The target is a DUF6908 domain-containing protein from Bacteroidota, possibly just one domain of it: MKALNQFSTKIFCELLDRMQGKQHLKIINEPFMPLTIERIGNIYWENGQLVSLCHYYQQNGDLMQDPEMCFVFVDQREKDKTAYEKVMIVPYLYQQANLGIYQESMLFKNDVVVHCDTDLQAEQTNFANQWLQNIVEQGFLKNGQIQPS

The starting binder is a nanobody: QVQLQESGGGLVQAGGSLKLSCTASGLTSNIIFLGWFRQIARKKREFVASISLSSGRTNYLDSVKGRFIISRDDAKNTLYLQMNSLKPEDTAVYYCAAVDPFGAGASLGSYKYWGQGTQVTVSS

Modelled complex:
């Protein structure tokens, strides 16, 4: 399994911090597609949280994922919230509605990872690292308007 | 600028084969996928096949799996679609596309660049 790099981990943690304990956050940053981050569950593996990161657009009133990725978020930081080396973030799902793509790289059974397509999982990590860099470069953290729900 | 140009369309009898080409120029690092879409008359444009630029992984519309093969020649910046065992329902305008999934233009979804399209007609 390949985790996000340290830059991406910091950015992901900043997005989660902006949720302020809520389950969903939407960031609007025109002209780019809105970005959402959502807590979607928990697993017993490493006391992980399941998190969705999604760009979407509307087509005829329907919300279309473009893309969505789901991650296992494992946070072993204690008092020092800047200790990002104690955070592990591993993507396990990629979805893109307009390309008909749905790709799970990890299989869970009883909340434990029982199978990993190592090459696909690493590809998802590489994509996520580039995506999070683009999120920063596009100004989502600096200029984005937060619409908490 | 991203520019895409399709070629290789035409008339073919059912059961026949045809190979489409798409030359691509101006691809940016945010272009993650290349693909083929088609538009059947009076229907919306539908996904046919895609290839990842980083891994070479392919994805296909279920109805074309095993009959169509997407491929790429990196040296020539050319995308191909080999279409075998063609059926009349494959008749459509086929479009080459380049996909930037990173959020340009909220109303249009992924930033996609399109070619002009090439007509494929499969007669019974």

Numbering runs sequentially along each chain, not by an antibody scheme. All structures and binding effects here are computed, not measured.

The binder's Phe33, Phe37, Phe47 and Val99 gather around target Leu99. CDR2 meets target Glu123 through Ser52, Ser55 and Arg57, while Phe102 in CDR3 lies against the target's helical Phe127, Gln130, Trp131 and Asn134. Each trial edits the parent, the best binder so far.

Problem: Do p.Ser55Trp, p.Val99Leu and p.Ser107Asn together weaken the interaction?

Solution: Yes, severely, the prediction says. In the parent, Ser55 hydrogen-bonds to target Glu123, Val99 touches target Leu99, and Ser107 has no stable partner. The variant cannot be placed reliably, and no single edit can be blamed.

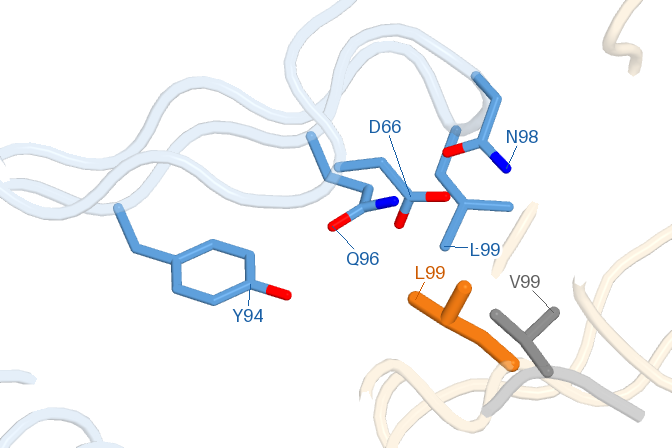
p.Val99Leu near target Tyr94, Gln96 and Leu99, with old side chains gray, new orange and target residues blue. Here and below, any dashes link polar atoms that lie close in one sampled model; the discussion ignores those that don't recur across predictions.

Problem: Are p.Phe33Tyr, p.Ala104Tyr and p.Lys112Phe an upgrade?

Solution: Yes, a predicted upgrade, and this becomes the parent. Tyr33 still rests on target Leu99 and Ile101 and now hydrogen-bonds to target Tyr94. Tyr104 and Phe112 turn glancing contacts into packing on target Phe32 and Asn98, respectively. These gains apparently outweigh losing Ile32's contact with target Phe127 and both serine bonds to target Glu123, though credit cannot be divided.

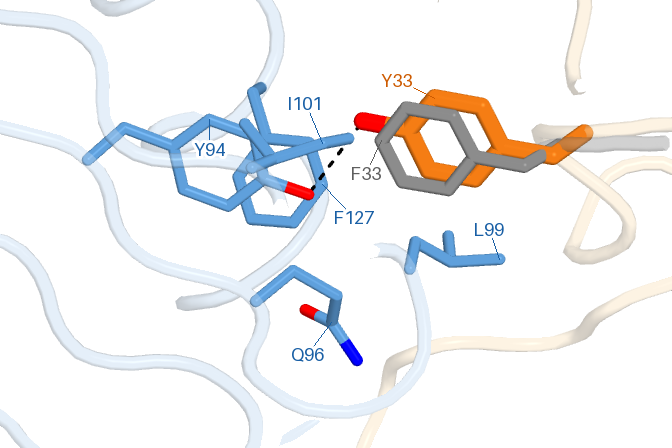
p.Phe33Tyr near target Tyr94, Leu99 and Ile101.

Problem: Is complex formation favoured by p.Ser29Phe, p.Phe102Trp and p.Phe112His?

Solution: Strongly disfavoured in the model, with no dependable pose. The parent's Ser29 backbone bonds to target Gln130, Phe102 covers the target helix, and Phe112 meets target Asn98. Tryptophan may crowd the helix, but any of the three could be responsible.

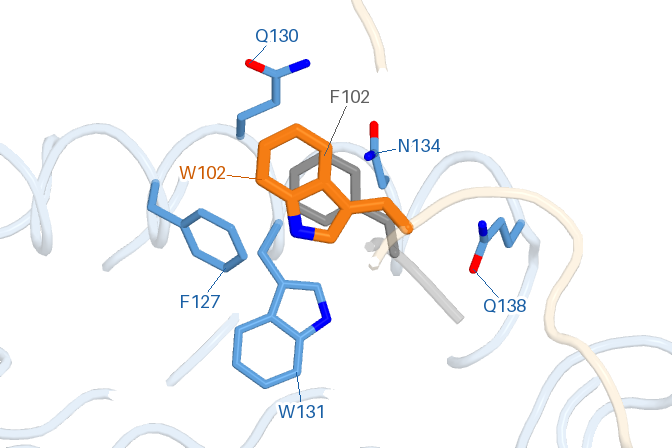
p.Phe102Trp near target Phe127, Trp131 and Asn134.

Problem: Does p.Ser55Thr strengthen the binder's hold?

Solution: No, predicted binding gets weaker. Serine and threonine both sit against target Glu123, so the contacts leave this unexplained.

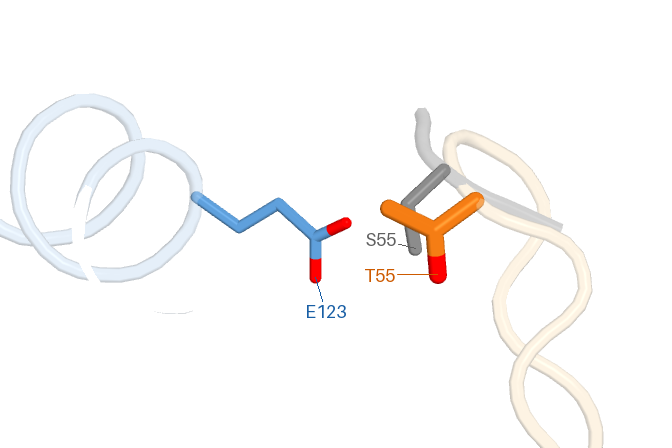
p.Ser55Thr beside target Glu123.

Problem: Is p.Arg57Ser beneficial, detrimental or neutral?

Solution: Highly detrimental, as computed, leaving no trustworthy pose. Arg57 lies on target Leu120 and forms a salt bridge with target Glu123. Short, uncharged serine can presumably do neither.

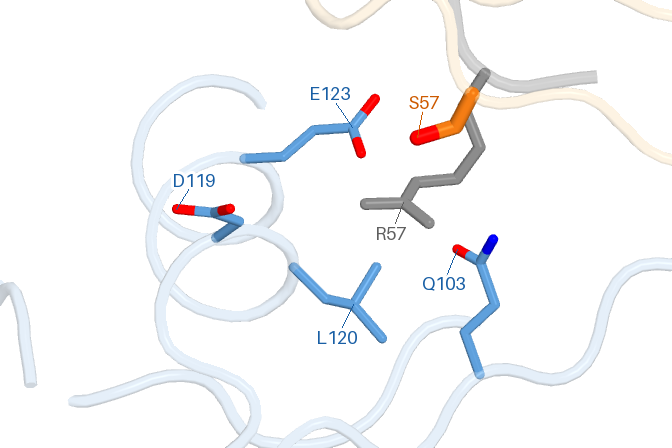
p.Arg57Ser near target Leu120 and Glu123.

Problem: Can we order p.Ser107Leu without worrying about losing binding?

Solution: No, binding is expected to drop. Ser107 only brushes target Tyr57 and Gln58, whereas leucine settles on target Pro31. Binder Arg57 gains a salt bridge to target Asp117, but Ser29 loses its bond to target Gln130. Added contacts need not mean improvement.

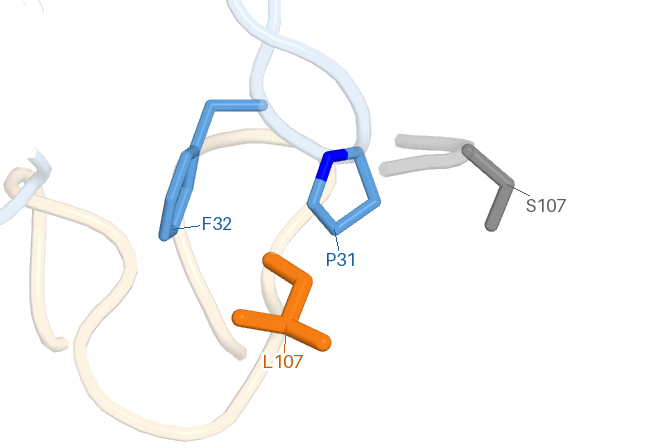
p.Ser107Leu near target Pro31 and Phe32, with the old binder overlaid on the new pose.

Problem: Does p.Tyr33Trp weaken the interaction?

Solution: Yes, the modelled interaction weakens drastically and the pose becomes uncertain. Tyr33 fits against target Leu99 and Ile101 while bonding to target Tyr94. The double ring is probably too large here.

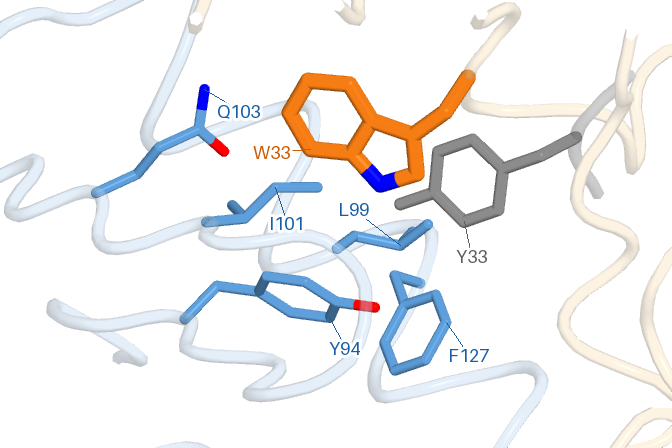
p.Tyr33Trp near target Tyr94, Leu99 and Ile101.

Problem: Is p.Gly103Glu an upgrade over the parent?

Solution: No, a steep predicted downgrade, without a credible pose. Gly103 makes a backbone-to-backbone hydrogen bond with target Met33. That close approach may leave no room for a charged side chain.

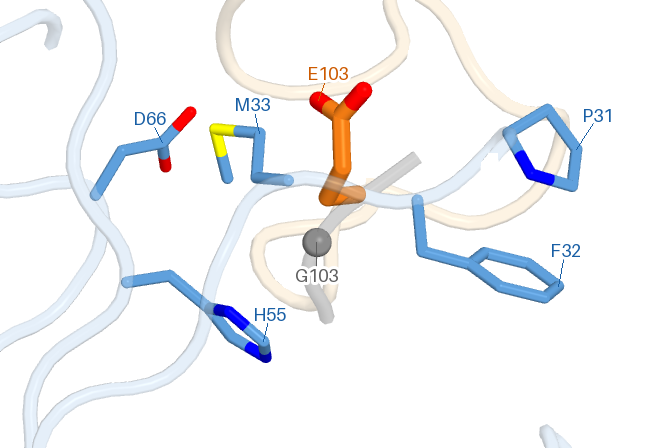
p.Gly103Glu near target Phe32, Met33 and Asp66.

Problem: Do p.Asn30Arg, p.Leu108Phe and p.Gly109Lys favour complex formation?

Solution: They are computed to disfavour it. Asn30 bonds to target Gln130 and Asn134, and arginine keeps only the latter. Phe108 and Lys109 replace faint contacts with packing on target Pro31 and Met33, respectively, while Ser29 and Ser55 lose their partners. The individual effects are inseparable.

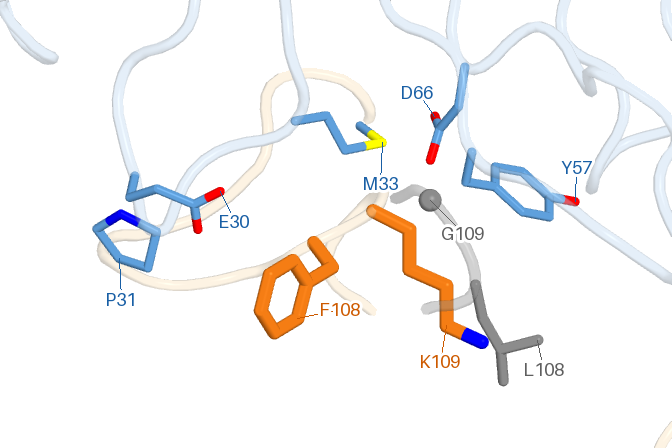
p.Gly109Lys and p.Leu108Phe near target Pro31, Met33 and Tyr57.

Problem: Does p.Pro101Gly strengthen the hold?

Solution: No, predicted binding gets far weaker, and no pose is convincing. Pro101 leans on target Phe127. Glycine removes that nonpolar surface and may also loosen the loop.

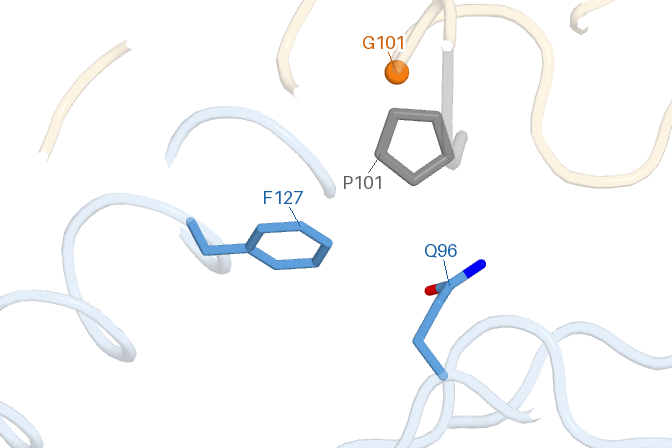
p.Pro101Gly near target Gln96 and Phe127, overlaid on the parent's pose.

Problem: Which label suits p.Arg57Lys: beneficial, detrimental or neutral?

Solution: Very detrimental in the model, with no reliable placement. Lysine keeps the charge, so charge alone seems insufficient. Arginine's longer reach and flat tip may let it serve both target Leu120 and Glu123.

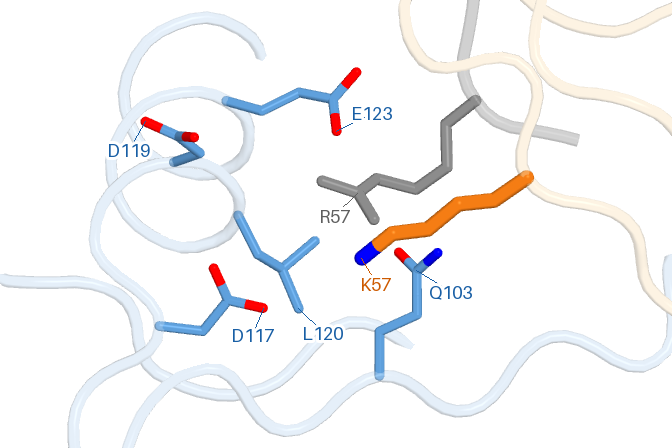
p.Arg57Lys near target Asp117, Leu120 and Glu123.

Problem: Can we order p.Arg57Tyr without risking binding?

Solution: No, predicted binding drops, though less than with serine or lysine. Tyrosine stays on target Leu120 but gives up the salt bridge, while Ser52 and Ser55 regain bonds to target Glu123. Bonds from Ser29 and Asn59 also disappear. A flat side chain seems to preserve the pose, with arginine's charge adding something more.

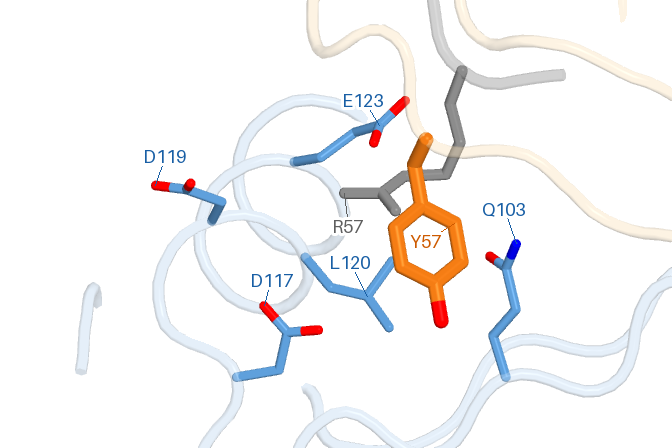
p.Arg57Tyr near target Leu120 and Glu123.

Problem: Does p.Phe102Val weaken the interaction?

Solution: Yes, greatly by prediction, and the pose is no longer dependable. Phe102 spans target Phe127, Gln130, Trp131 and Asn134, and its backbone bonds to target Gln138. Valine is probably too small to cover this patch.

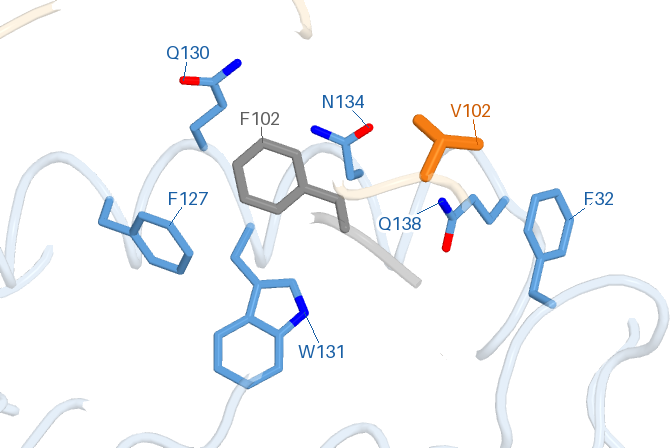
p.Phe102Val near target Phe127, Trp131 and Asn134, overlaid on the parent's pose.

Problem: Are p.Tyr33Leu, p.Tyr104Ile and p.Leu108Val an upgrade?

Solution: No, a computed downgrade, with a shifted pose. Leu33 keeps none of tyrosine's contacts. Residue 104 moves from target Phe32 to Pro67, Phe127 and Trp131, and Val108 rests on target Tyr57, which leucine only grazed. Losing the ring at 33 is a plausible cause, but is not isolated.

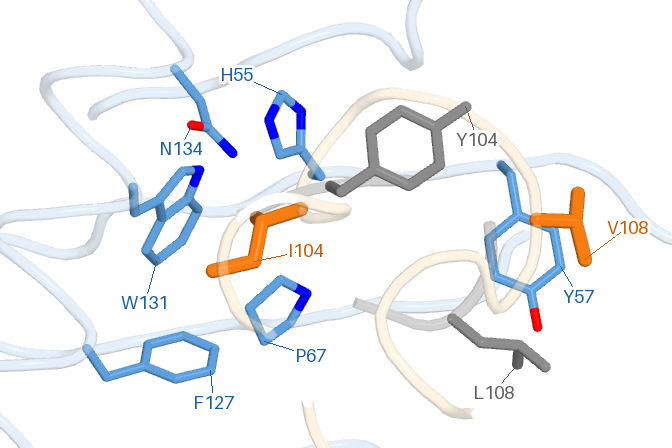
p.Tyr104Ile and p.Leu108Val near target Tyr57, Phe127 and Trp131, with the old binder overlaid on the new pose.

Problem: Is complex formation favoured or disfavoured by p.Ala106Val?

Solution: Disfavoured, the model suggests. Alanine has no lasting contact and valine merely skims target Phe32, perhaps too little to offset Ser29 losing its bond to target Gln130.

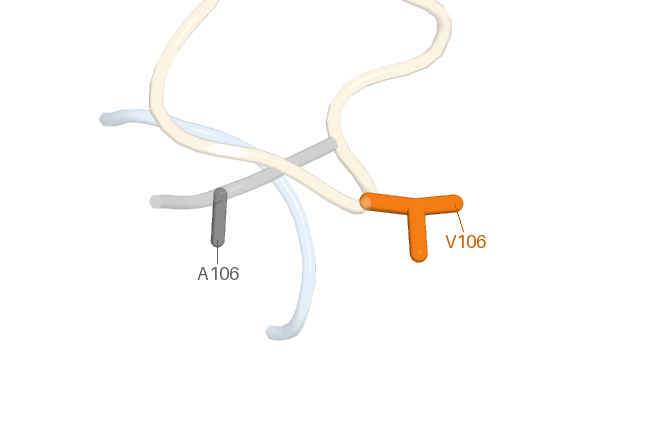
p.Ala106Val, with the old binder overlaid on the new pose and no target residue near enough to draw.

Problem: Does p.Asn30Tyr strengthen the hold?

Solution: No, expected binding falls sharply, leaving the pose unresolved. Asparagine's compact amide bonds to both target Gln130 and Asn134, an arrangement a bulky ring probably cannot reproduce.

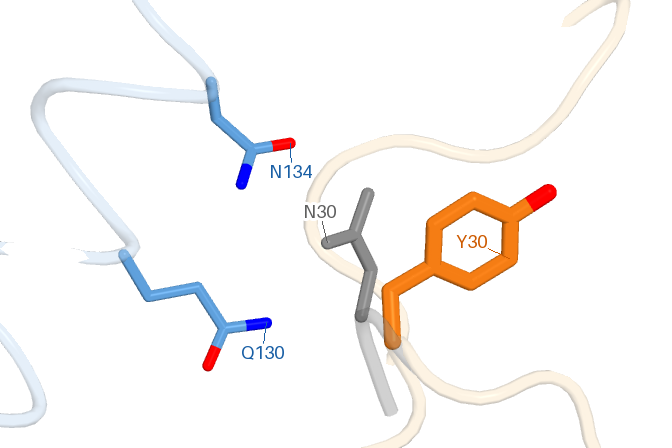
p.Asn30Tyr near target Gln130 and Asn134, overlaid on the parent's pose.

Problem: Is p.Pro101Ile beneficial, detrimental or neutral?

Solution: Beneficial by prediction, giving a new parent. Isoleucine keeps proline's contact with target Phe127, extends to Gln130, and bonds through its backbone to Asn134. The pose shifts: binder Ile32 regains target Phe127 and Arg57 pairs with target Asp117, while Ser29 and Tyr33 lose hydrogen bonds. Taken with the glycine result, this suggests that nonpolar bulk matters here more than rigidity.

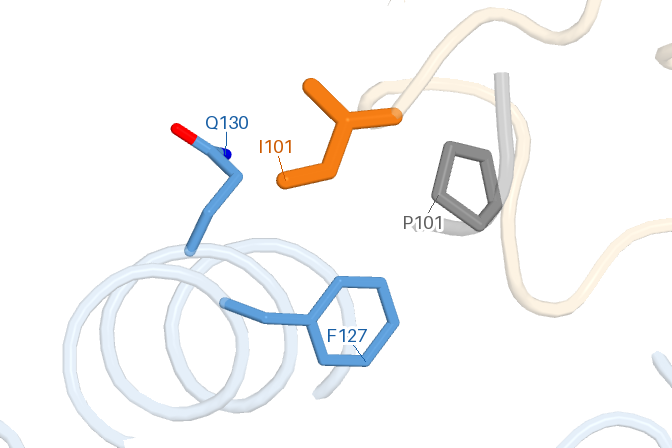
p.Pro101Ile near target Phe127 and Gln130, with the old binder overlaid on the new pose.

Problem: Can we order p.Leu108Pro without fear of losing binding?

Solution: Yes, binding is predicted to improve, and the edit stays. Leucine touches target Tyr57 and Asn98, but proline only Tyr57. The contacts do not explain the gain, though proline may stiffen CDR3 helpfully.

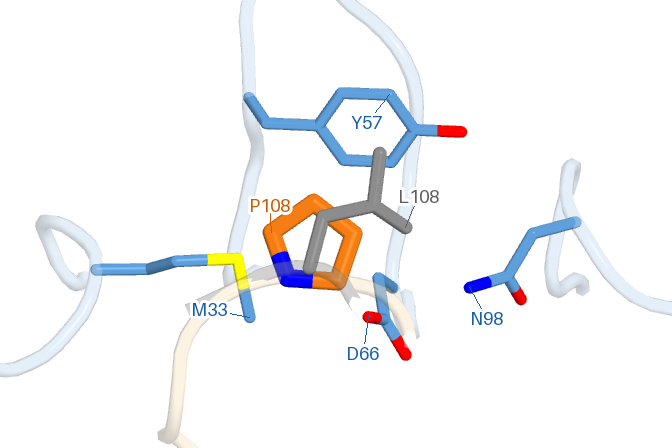
p.Leu108Pro near target Tyr57 and Asn98.

The best design carries p.Phe33Tyr, p.Pro101Ile, p.Ala104Tyr, p.Leu108Pro and p.Lys112Phe, and is predicted to bind far better than the start: QVQLQESGGGLVQAGGSLKLSCTASGLTSNIIYLGWFRQIARKKREFVASISLSSGRTNYLDSVKGRFIISRDDAKNTLYLQMNSLKPEDTAVYYCAAVDIFGYGASPGSYFYWGQGTQVTVSS

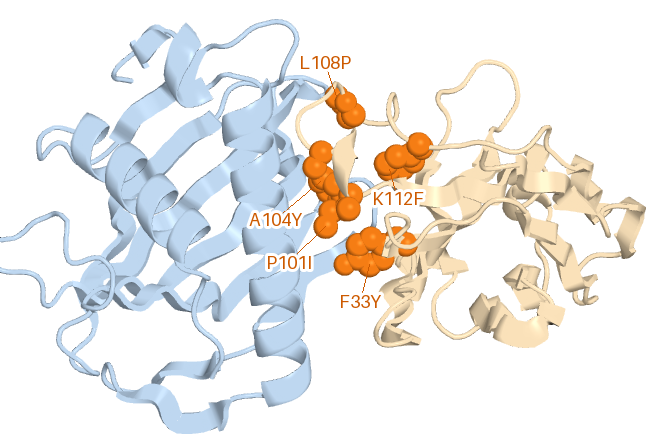
The final complex, target pale blue and binder pale orange, with changed side chains as orange spheres.

What does this target want? The predictions favour surrounding target Leu99 with largely nonpolar side chains: binder Tyr33, Phe37, Phe47, Val99 and Phe112. At the helix bearing target Phe127 and Gln130, they favour isoleucine at binder 101 and phenylalanine at 102. Binder Tyr104, never tested alone, ends up against target Pro67 and Phe127, hydrogen-bonding to Tyr94 and Gln96. Binder 57 does best as arginine, lying on target Leu120 and pairing with a nearby carboxylate, and 108 as proline against target Tyr57.

They disfavour stripping bulk from binder 57, 101 or 102, putting tryptophan at 33 or tyrosine at 30, replacing Gly103 with glutamate, and enlarging 55, 106 or 107.